A tyrosine stands on a strand of the target, a YdhG-like domain-containing protein from the Parcubacteria group, with a proline and an isoleucine just before it and lysine-rich loops nearby. A helical minibinder of 66 residues meets this surface with its first and third helices. All structures and outcomes here are computational predictions, with no experimental measurements behind them.

Target: MIKTDIHLDELTEKSELLKRLHEVVLSAHPKIEHRLFPIYIVYSLGEQTVALIYYKGKLVKEGGLYIGLHLNEPPKNKKFVSAADIKYLGITHGAHVKNVGQLTPQALDTIRAIGRI

Starting binder: HYEAEYEEFLDLFEDLDQAMLGGDTREAISTYRKMLRLVAEYGEYDSRFVNSMEIARQKFVAYMNQ

Structure prediction before any mutation:
Amino acid sequence: MIKTDIHLDELTEKSELLKRLHEVVLSAHPKIEHRLFPIYIVYSLGEQTVALIYYKGKLVKEGGLYIGLHLNEPPKNKKFVSAADIKYLGITHGAHVKNVGQLTPQALDTIRAIGRI
Amino acid sequence: HYEAEYEEFLDLFEDLDQAMLGGDTREAISTYRKMLRLVAEYGEYDSRFVNSMEIARQKFVAYMNQ
Repeated sequence: MIKTDIHLDELTEKSELLKRLHEVVLSAHPKIEHRLFPIYIVYSLGEQTVALIYYKGKLVKEGGLYIGLHLNEPPKNKKFVSAADIKYLGITHGAHVKNVGQLTPQALDTIRAIGRI
Repeated sequence: HYEAEYEEFLDLFEDLDQAMLGGDTREAISTYRKMLRLVAEYGEYDSRFVNSMEIARQKFVAYMNQ
């Protein structure tokens, strides 16, 4: 198996925000699978990409993380804006998240909506 | 040890990804070549370049074959 230098457990030990977001995404549906890439984590439910978390690269160079979501309906939380400019297949909306405090109940409900596709 | 260079590589990975998703083949090829140069320069000293480049290669080959 080809394994990168990047390990998810190391990333989550160094970033409570990443750990929390990762757990929330997985909580949306028991069958969500994830795959670690050099700059982001891709989450899938079957063949459908349902979420994407950027932890490296230009998109997050000012700090924090970027989370992209596959939402079938416009989100009520206005922090989640259209992701069309980002051109990620299947990802419709996204938000920059700087700290755990920004994960309000409404934000968490928005993220968990990926499990209702 | 090669943190600045690896950060440059990751920025290019992002650029490659975006070029392919946007269908900009000329930019994708140009970016891929820049990444190859970094691997040629640093790959024997820092395995992160080689390991991440393998992922980039798989994405790029899939893109070019569609």

Each mutant is made from the reference, the best design so far, and compared with it. Mutations are always in the binder.

In helix 1, binder L10 rests against target P38, I39 and K56, and binder D17 hydrogen-bonds to the tyrosine, target Y40. What do L10A and D17F do together?

Result: The mutant ranks far worse and cannot be placed reliably on the target. Phenylalanine cannot accept the tyrosine's hydrogen bond, a possible cause, but neither mutation is isolated.

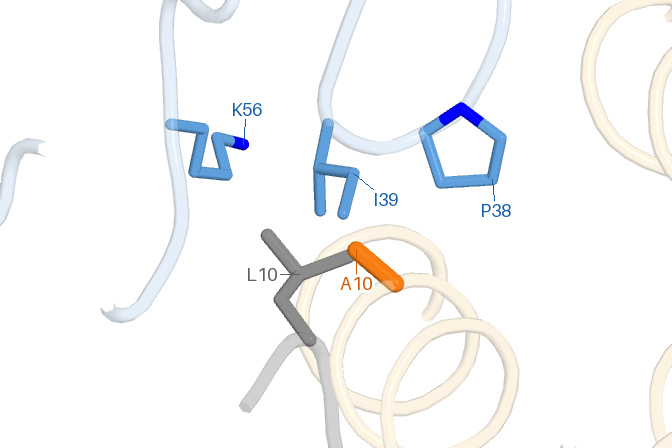
L10A beside target P38, I39 and K56, with the old side chain gray, the new one orange and the target blue. Only one of the repeated predictions is pictured each time, with dashes for its possible hydrogen bonds; the text follows the consensus of the predictions, so the two can differ.

Binder E14 lies along target I39, Y54, G57 and K58 and hydrogen-bonds to the K58 and L59 backbone, while binder S47 in helix 3 bonds to target D5. How does E14D fare with S47E and L10I?

Result: Predicted affinity falls sharply. I10 keeps the leucine's contacts, but the shorter D14 no longer reaches target Y54, G57 or L59. E47 loses target D5, perhaps through repulsion between the acids.

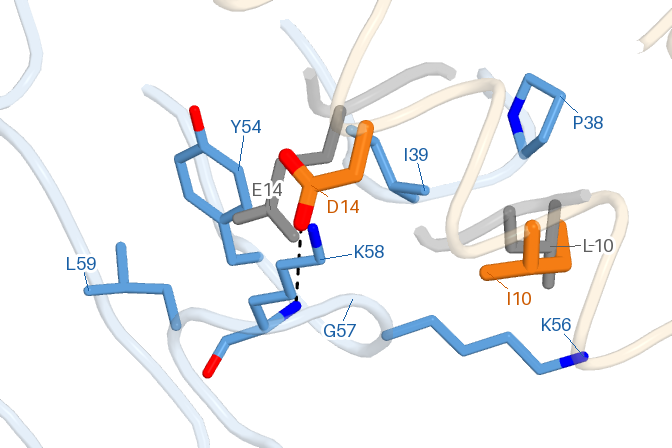
E14D and L10I with target P38, I39, Y54 and K56 to L59.

Binder E7, in helix 1, forms a salt bridge with target K56. What happens when E7D joins L10A and E14F at the positions just described?

Result: This mutant ranks better and becomes the reference. D7 keeps the bridge, and A10 touches only target K56. F14 gives up the backbone bonds and settles against target I39, Y54, K58 and L59, a largely greasy patch that plausibly suits a ring. Alanine at 10 is evidently tolerable in this company.

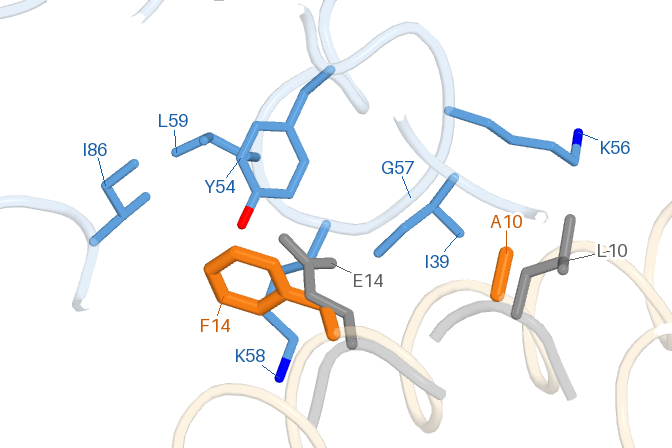
E14F and L10A with target I39, Y54, K56 to L59 and I86.

Further along helix 1, binder L21 leans on target K87 and Y88. What is the effect of L21Q?

Result: Predicted affinity rises, and the mutation is kept. Q21 retains both neighbors and adds a hydrogen bond to the target L89 backbone. Its amide probably satisfies a polar group that leucine cannot.

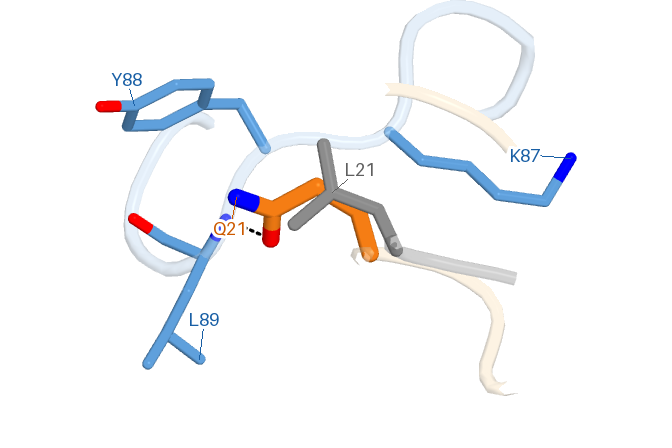
L21Q with target K87, Y88 and L89.

Binder Q21 now holds that loop, and binder S52 in helix 3 touches target P38. How do Q21Y and S52Y compare?

Result: The pair is expected to hurt greatly. Y52 gains a backbone bond and packing at target I6, but Y21 loses the bond to target L89. That loss, or crowding by either ring, may outweigh the gain.

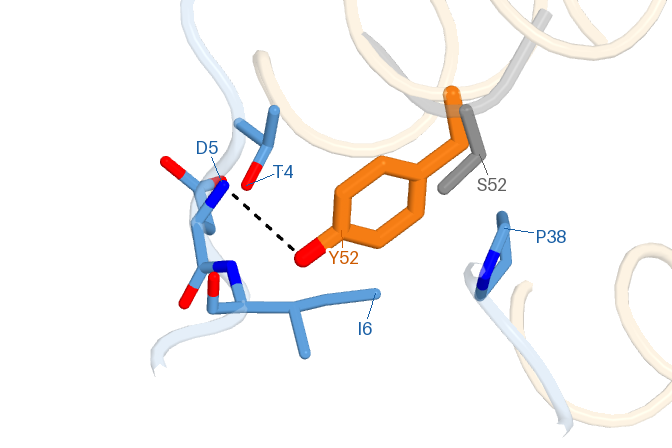
S52Y with target T4, D5, I6 and P38.

Binder I55 in helix 3 covers target F37 and P38, whereas binder H1 has no lasting partner. What follows from I55Y with H1N?

Result: Predicted affinity increases, and both mutations enter the reference. Y55 keeps F37 and P38 and extends to target T4, while binder F14 and Q18 pick up target I86. Since N1 stays out of contact, the broader ring is the likelier cause, though it is not tested alone.

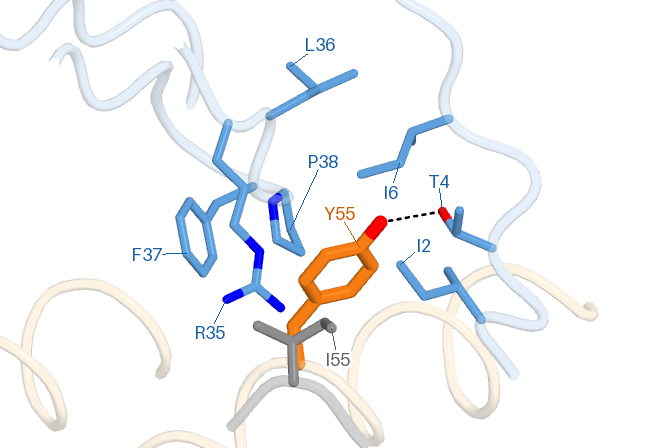
I55Y with target T4, F37, P38 and nearby residues.

Binder D17 and K59 both hydrogen-bond to target Y40, and binder Q58, beside K59 in helix 3, bonds to target R35. What about D17P, Q58E and K59E?

Result: The mutant ranks much worse, with no trustworthy model of the complex. Proline may distort helix 1, and both partners of Y40 change at once, so the cause is unresolved.

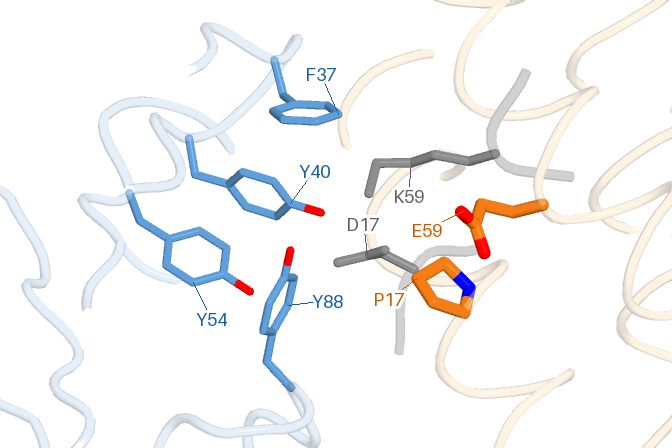
K59E and D17P with target F37, Y40, Y54 and Y88.

Binder F14 sits among target I39, Y54, K58, L59 and I86. Where does F14Q rank?

Result: It ranks far below the reference. Q14 restores the backbone bonds to target K58 and L59 but loses packing against L59 and I86. This single mutation suggests that covering the hydrophobic patch is worth more than those bonds.

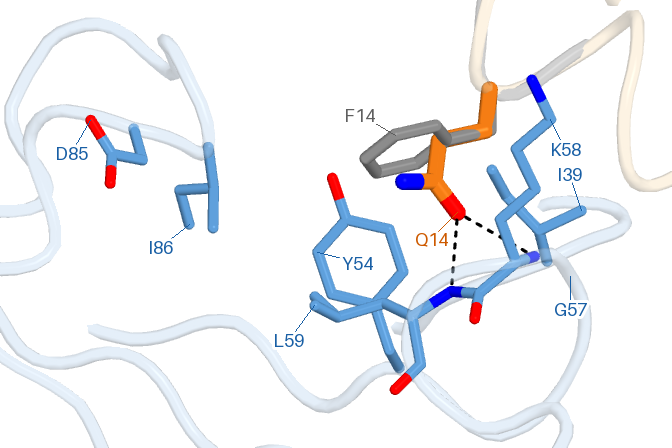
F14Q with target I39, Y54, K58, L59 and I86.

Binder Q18 in helix 1 touches target I86 and K87 and bonds to the K87 backbone. Binder S52 meets target P38, and binder K59 meets target F37 and Y40. What do Q18I, S52L and K59I bring?

Result: Predicted affinity decreases steeply, and the binder shifts on the target. L52 still touches P38, but I18 merely rests against K87 and I59 loses contact. The missing hydrogen bonds probably contribute.

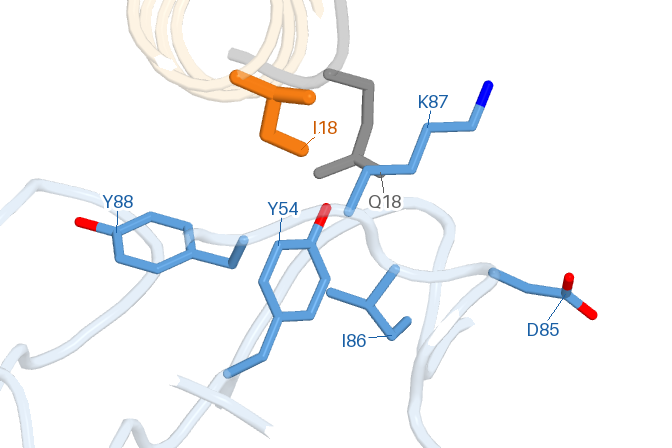
Q18I with target Y54 and D85 to Y88.

Binder N51 in helix 3 lies against target K3 and T4 and bonds to D5. How does N51L fare with F14W in the hydrophobic patch?

Result: The combination is expected to hurt. W14 keeps the phenylalanine's partners, but L51 only grazes target I2, and binder S47 also lets go of target D5. The loss of these polar links is the more visible explanation.

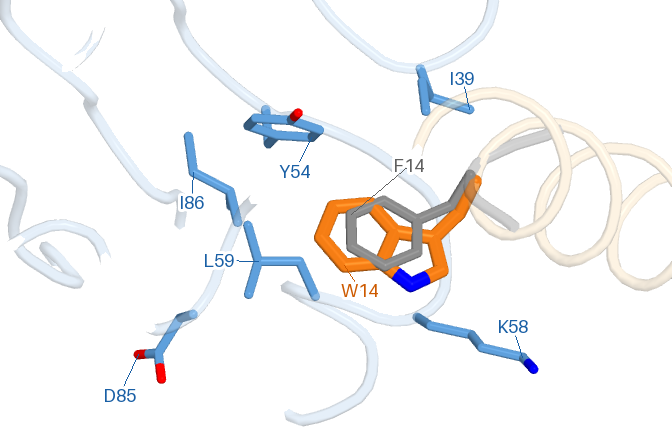
F14W with target I39, Y54, K58, L59 and I86.

At that same position by target K3, T4 and D5, what does N51H do alone?

Result: Predicted affinity is essentially unchanged, and the reference keeps N51. Histidine reproduces the packing and the bond to D5, presumably because it too can donate a hydrogen bond.

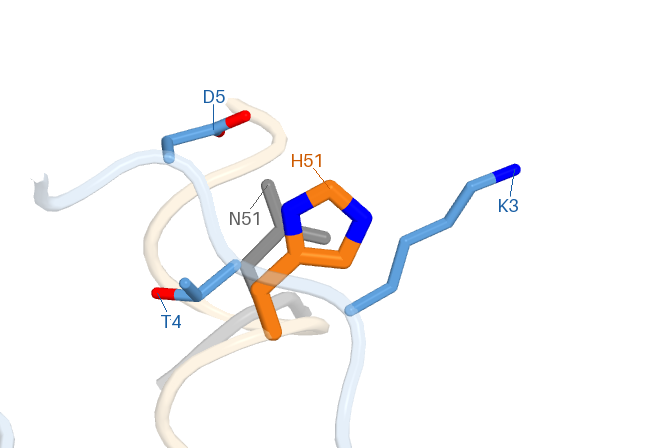
N51H with target K3, T4 and D5.

Binder Q21 bonds to the target L89 backbone, and its neighbor G22 just brushes target K87. What comes of Q21R with G22F?

Result: The mutant ranks far worse. F22 meets K87, but R21 lacks the L89 bond, binder Q18 swaps target K87 for D85, and binder F14 loses target I86. The added bulk may unsettle the fit against this loop.

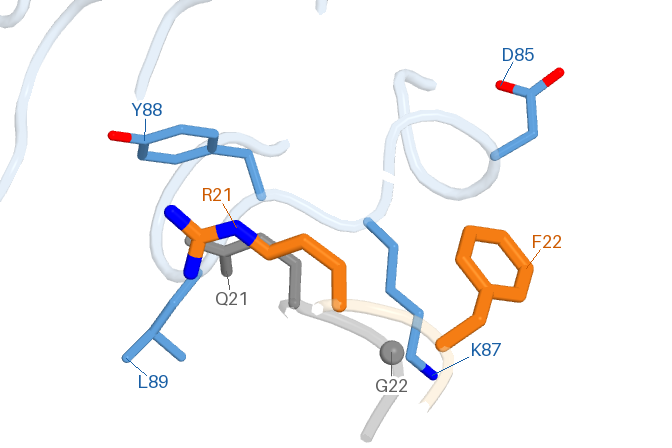
Q21R and G22F with target D85, K87, Y88 and L89.

Binder D15 in helix 1 forms a salt bridge with target K58. What is the effect of D15H?

Result: Predicted affinity drops a long way. H15 finds no lasting partner, binder D11 stops packing against K58, and binder F14 and Q18 lose target I86. The negative charge seems to steady neighboring contacts as well as its own.

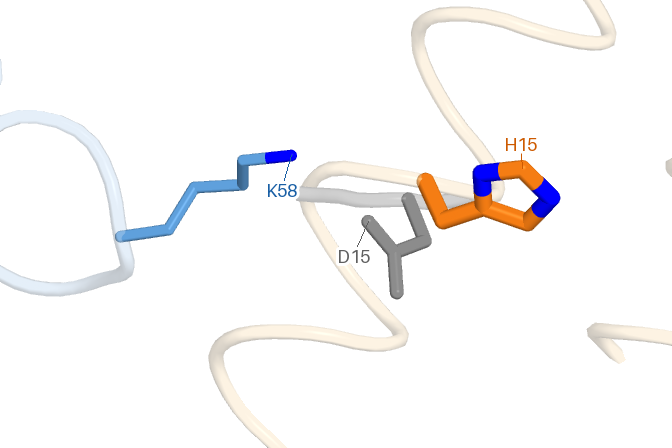
D15H beside target K58.

Binder Y55 spans target T4, F37 and P38, and binder Q21 holds the target K87 to L89 loop. How do Y55F and Q21L rank?

Result: They rank worse. F55 keeps the tyrosine's partners and adds target I2, whereas L21 lacks the L89 bond. Leucine has already ranked below glutamine here, so that reversal could suffice to explain the outcome.

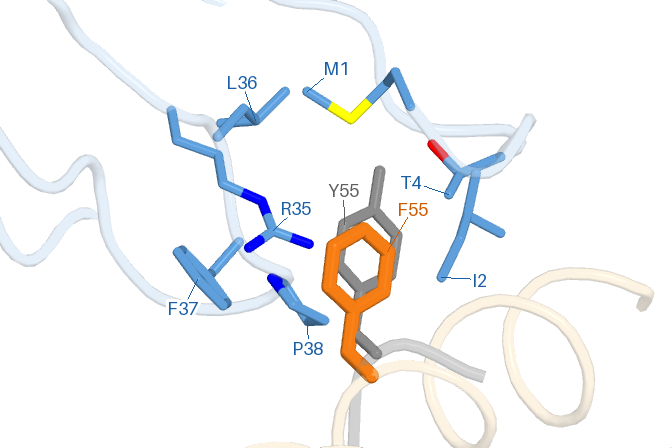
Y55F with target I2, T4, F37, P38 and nearby residues.

Binder D17 and K59 share target Y40, with K59 also against target F37. What happens with D17E and K59M?

Result: Predicted affinity falls. E17 touches target Y40 and Y88, and M59 keeps F37, but neither hydrogen-bonds to Y40. The longer acid may have the wrong geometry, and methionine lacks lysine's amine.

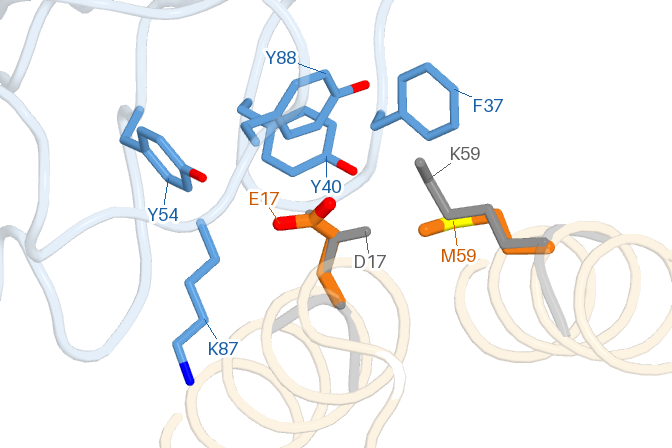
D17E and K59M with target F37, Y40, Y54, K87 and Y88.

Binder Q18, S47 and K59 hydrogen-bond to target K87, D5 and Y40, respectively. What do Q18E, S47R and K59F change?

Result: They are expected to hurt severely. E18 touches K87, R47 touches target T4 and F59 touches target F37, but each loses its hydrogen bond. Opposite charges near K87 and D5 apparently do not compensate, as neither forms a salt bridge.

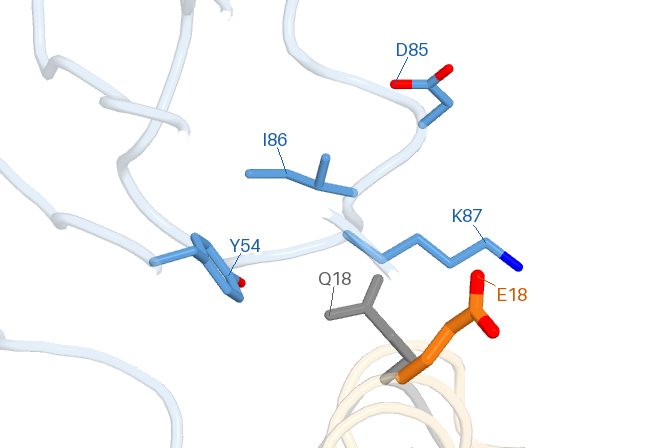
Q18E with target Y54, D85, I86 and K87.

Binder D7 and A10 both meet target K56, and binder Y55 covers target T4, F37 and P38. How do D7F, A10N and Y55H fare?

Result: The mutant ranks much worse, and its placement is too uncertain to read contacts from. Removing the acid that pairs with K56 is one candidate cause, alongside more polar residues at 10 and 55.

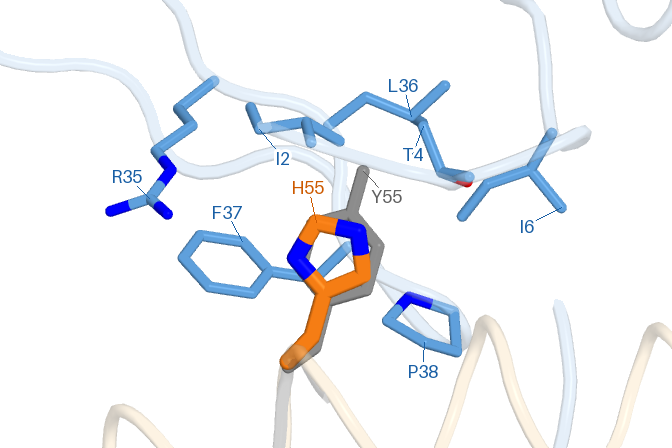
Y55H laid onto the reference pose, with target T4, F37, P38 and nearby residues.

Binder A4 in helix 1 makes no regular contact, Q21 bonds to target L89, and Y55 reaches across to target T4. What is the effect of A4K, Q21F and Y55I?

Result: Predicted affinity decreases. K4 stays out of contact, F21 touches target K87 and Y88 without the L89 bond, and I55 falls short of T4. Both interface mutations undo contacts gained earlier, which likely explains the decline.

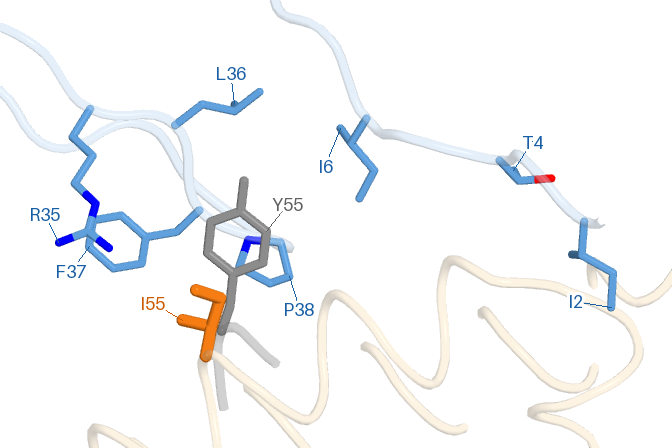
Y55I with target T4, F37, P38 and nearby residues.

The best design carries H1N, E7D, L10A, E14F, L21Q and I55Y. It ranks far better than the start, and its interface is predicted with confidence.

Final binder: NYEAEYDEFADLFFDLDQAMQGGDTREAISTYRKMLRLVAEYGEYDSRFVNSMEYARQKFVAYMNQ

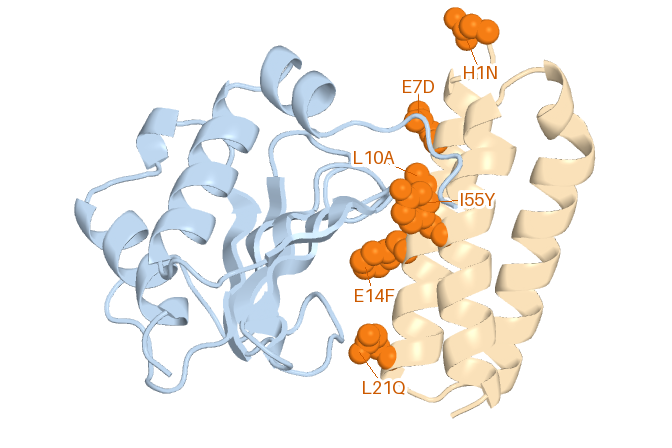
The final complex, with the target pale blue, the binder pale orange and the side chains that differ from the start as orange spheres.

The predictions favor hydrophobic cover supported by well-placed polar groups. Single mutations give the firmest lessons: phenylalanine at binder 14 against target I39, Y54, L59 and I86, aspartate at 15 for target K58, and glutamine at 21 for the target L89 backbone. At 51, asparagine and histidine serve about equally beside target D5.

Combined mutations more tentatively favor an aromatic ring at binder 55 over target F37 and P38, an acid at 7 for target K56, and binder D17 and K59 as partners for target Y40. They also support keeping binder Q18 by the target K87 backbone and binder S47 by target D5. The changes to avoid are a polar residue at 14, loss of the charge at 15, and bulky or greasy replacements that give up these hydrogen bonds, even when they add contact elsewhere.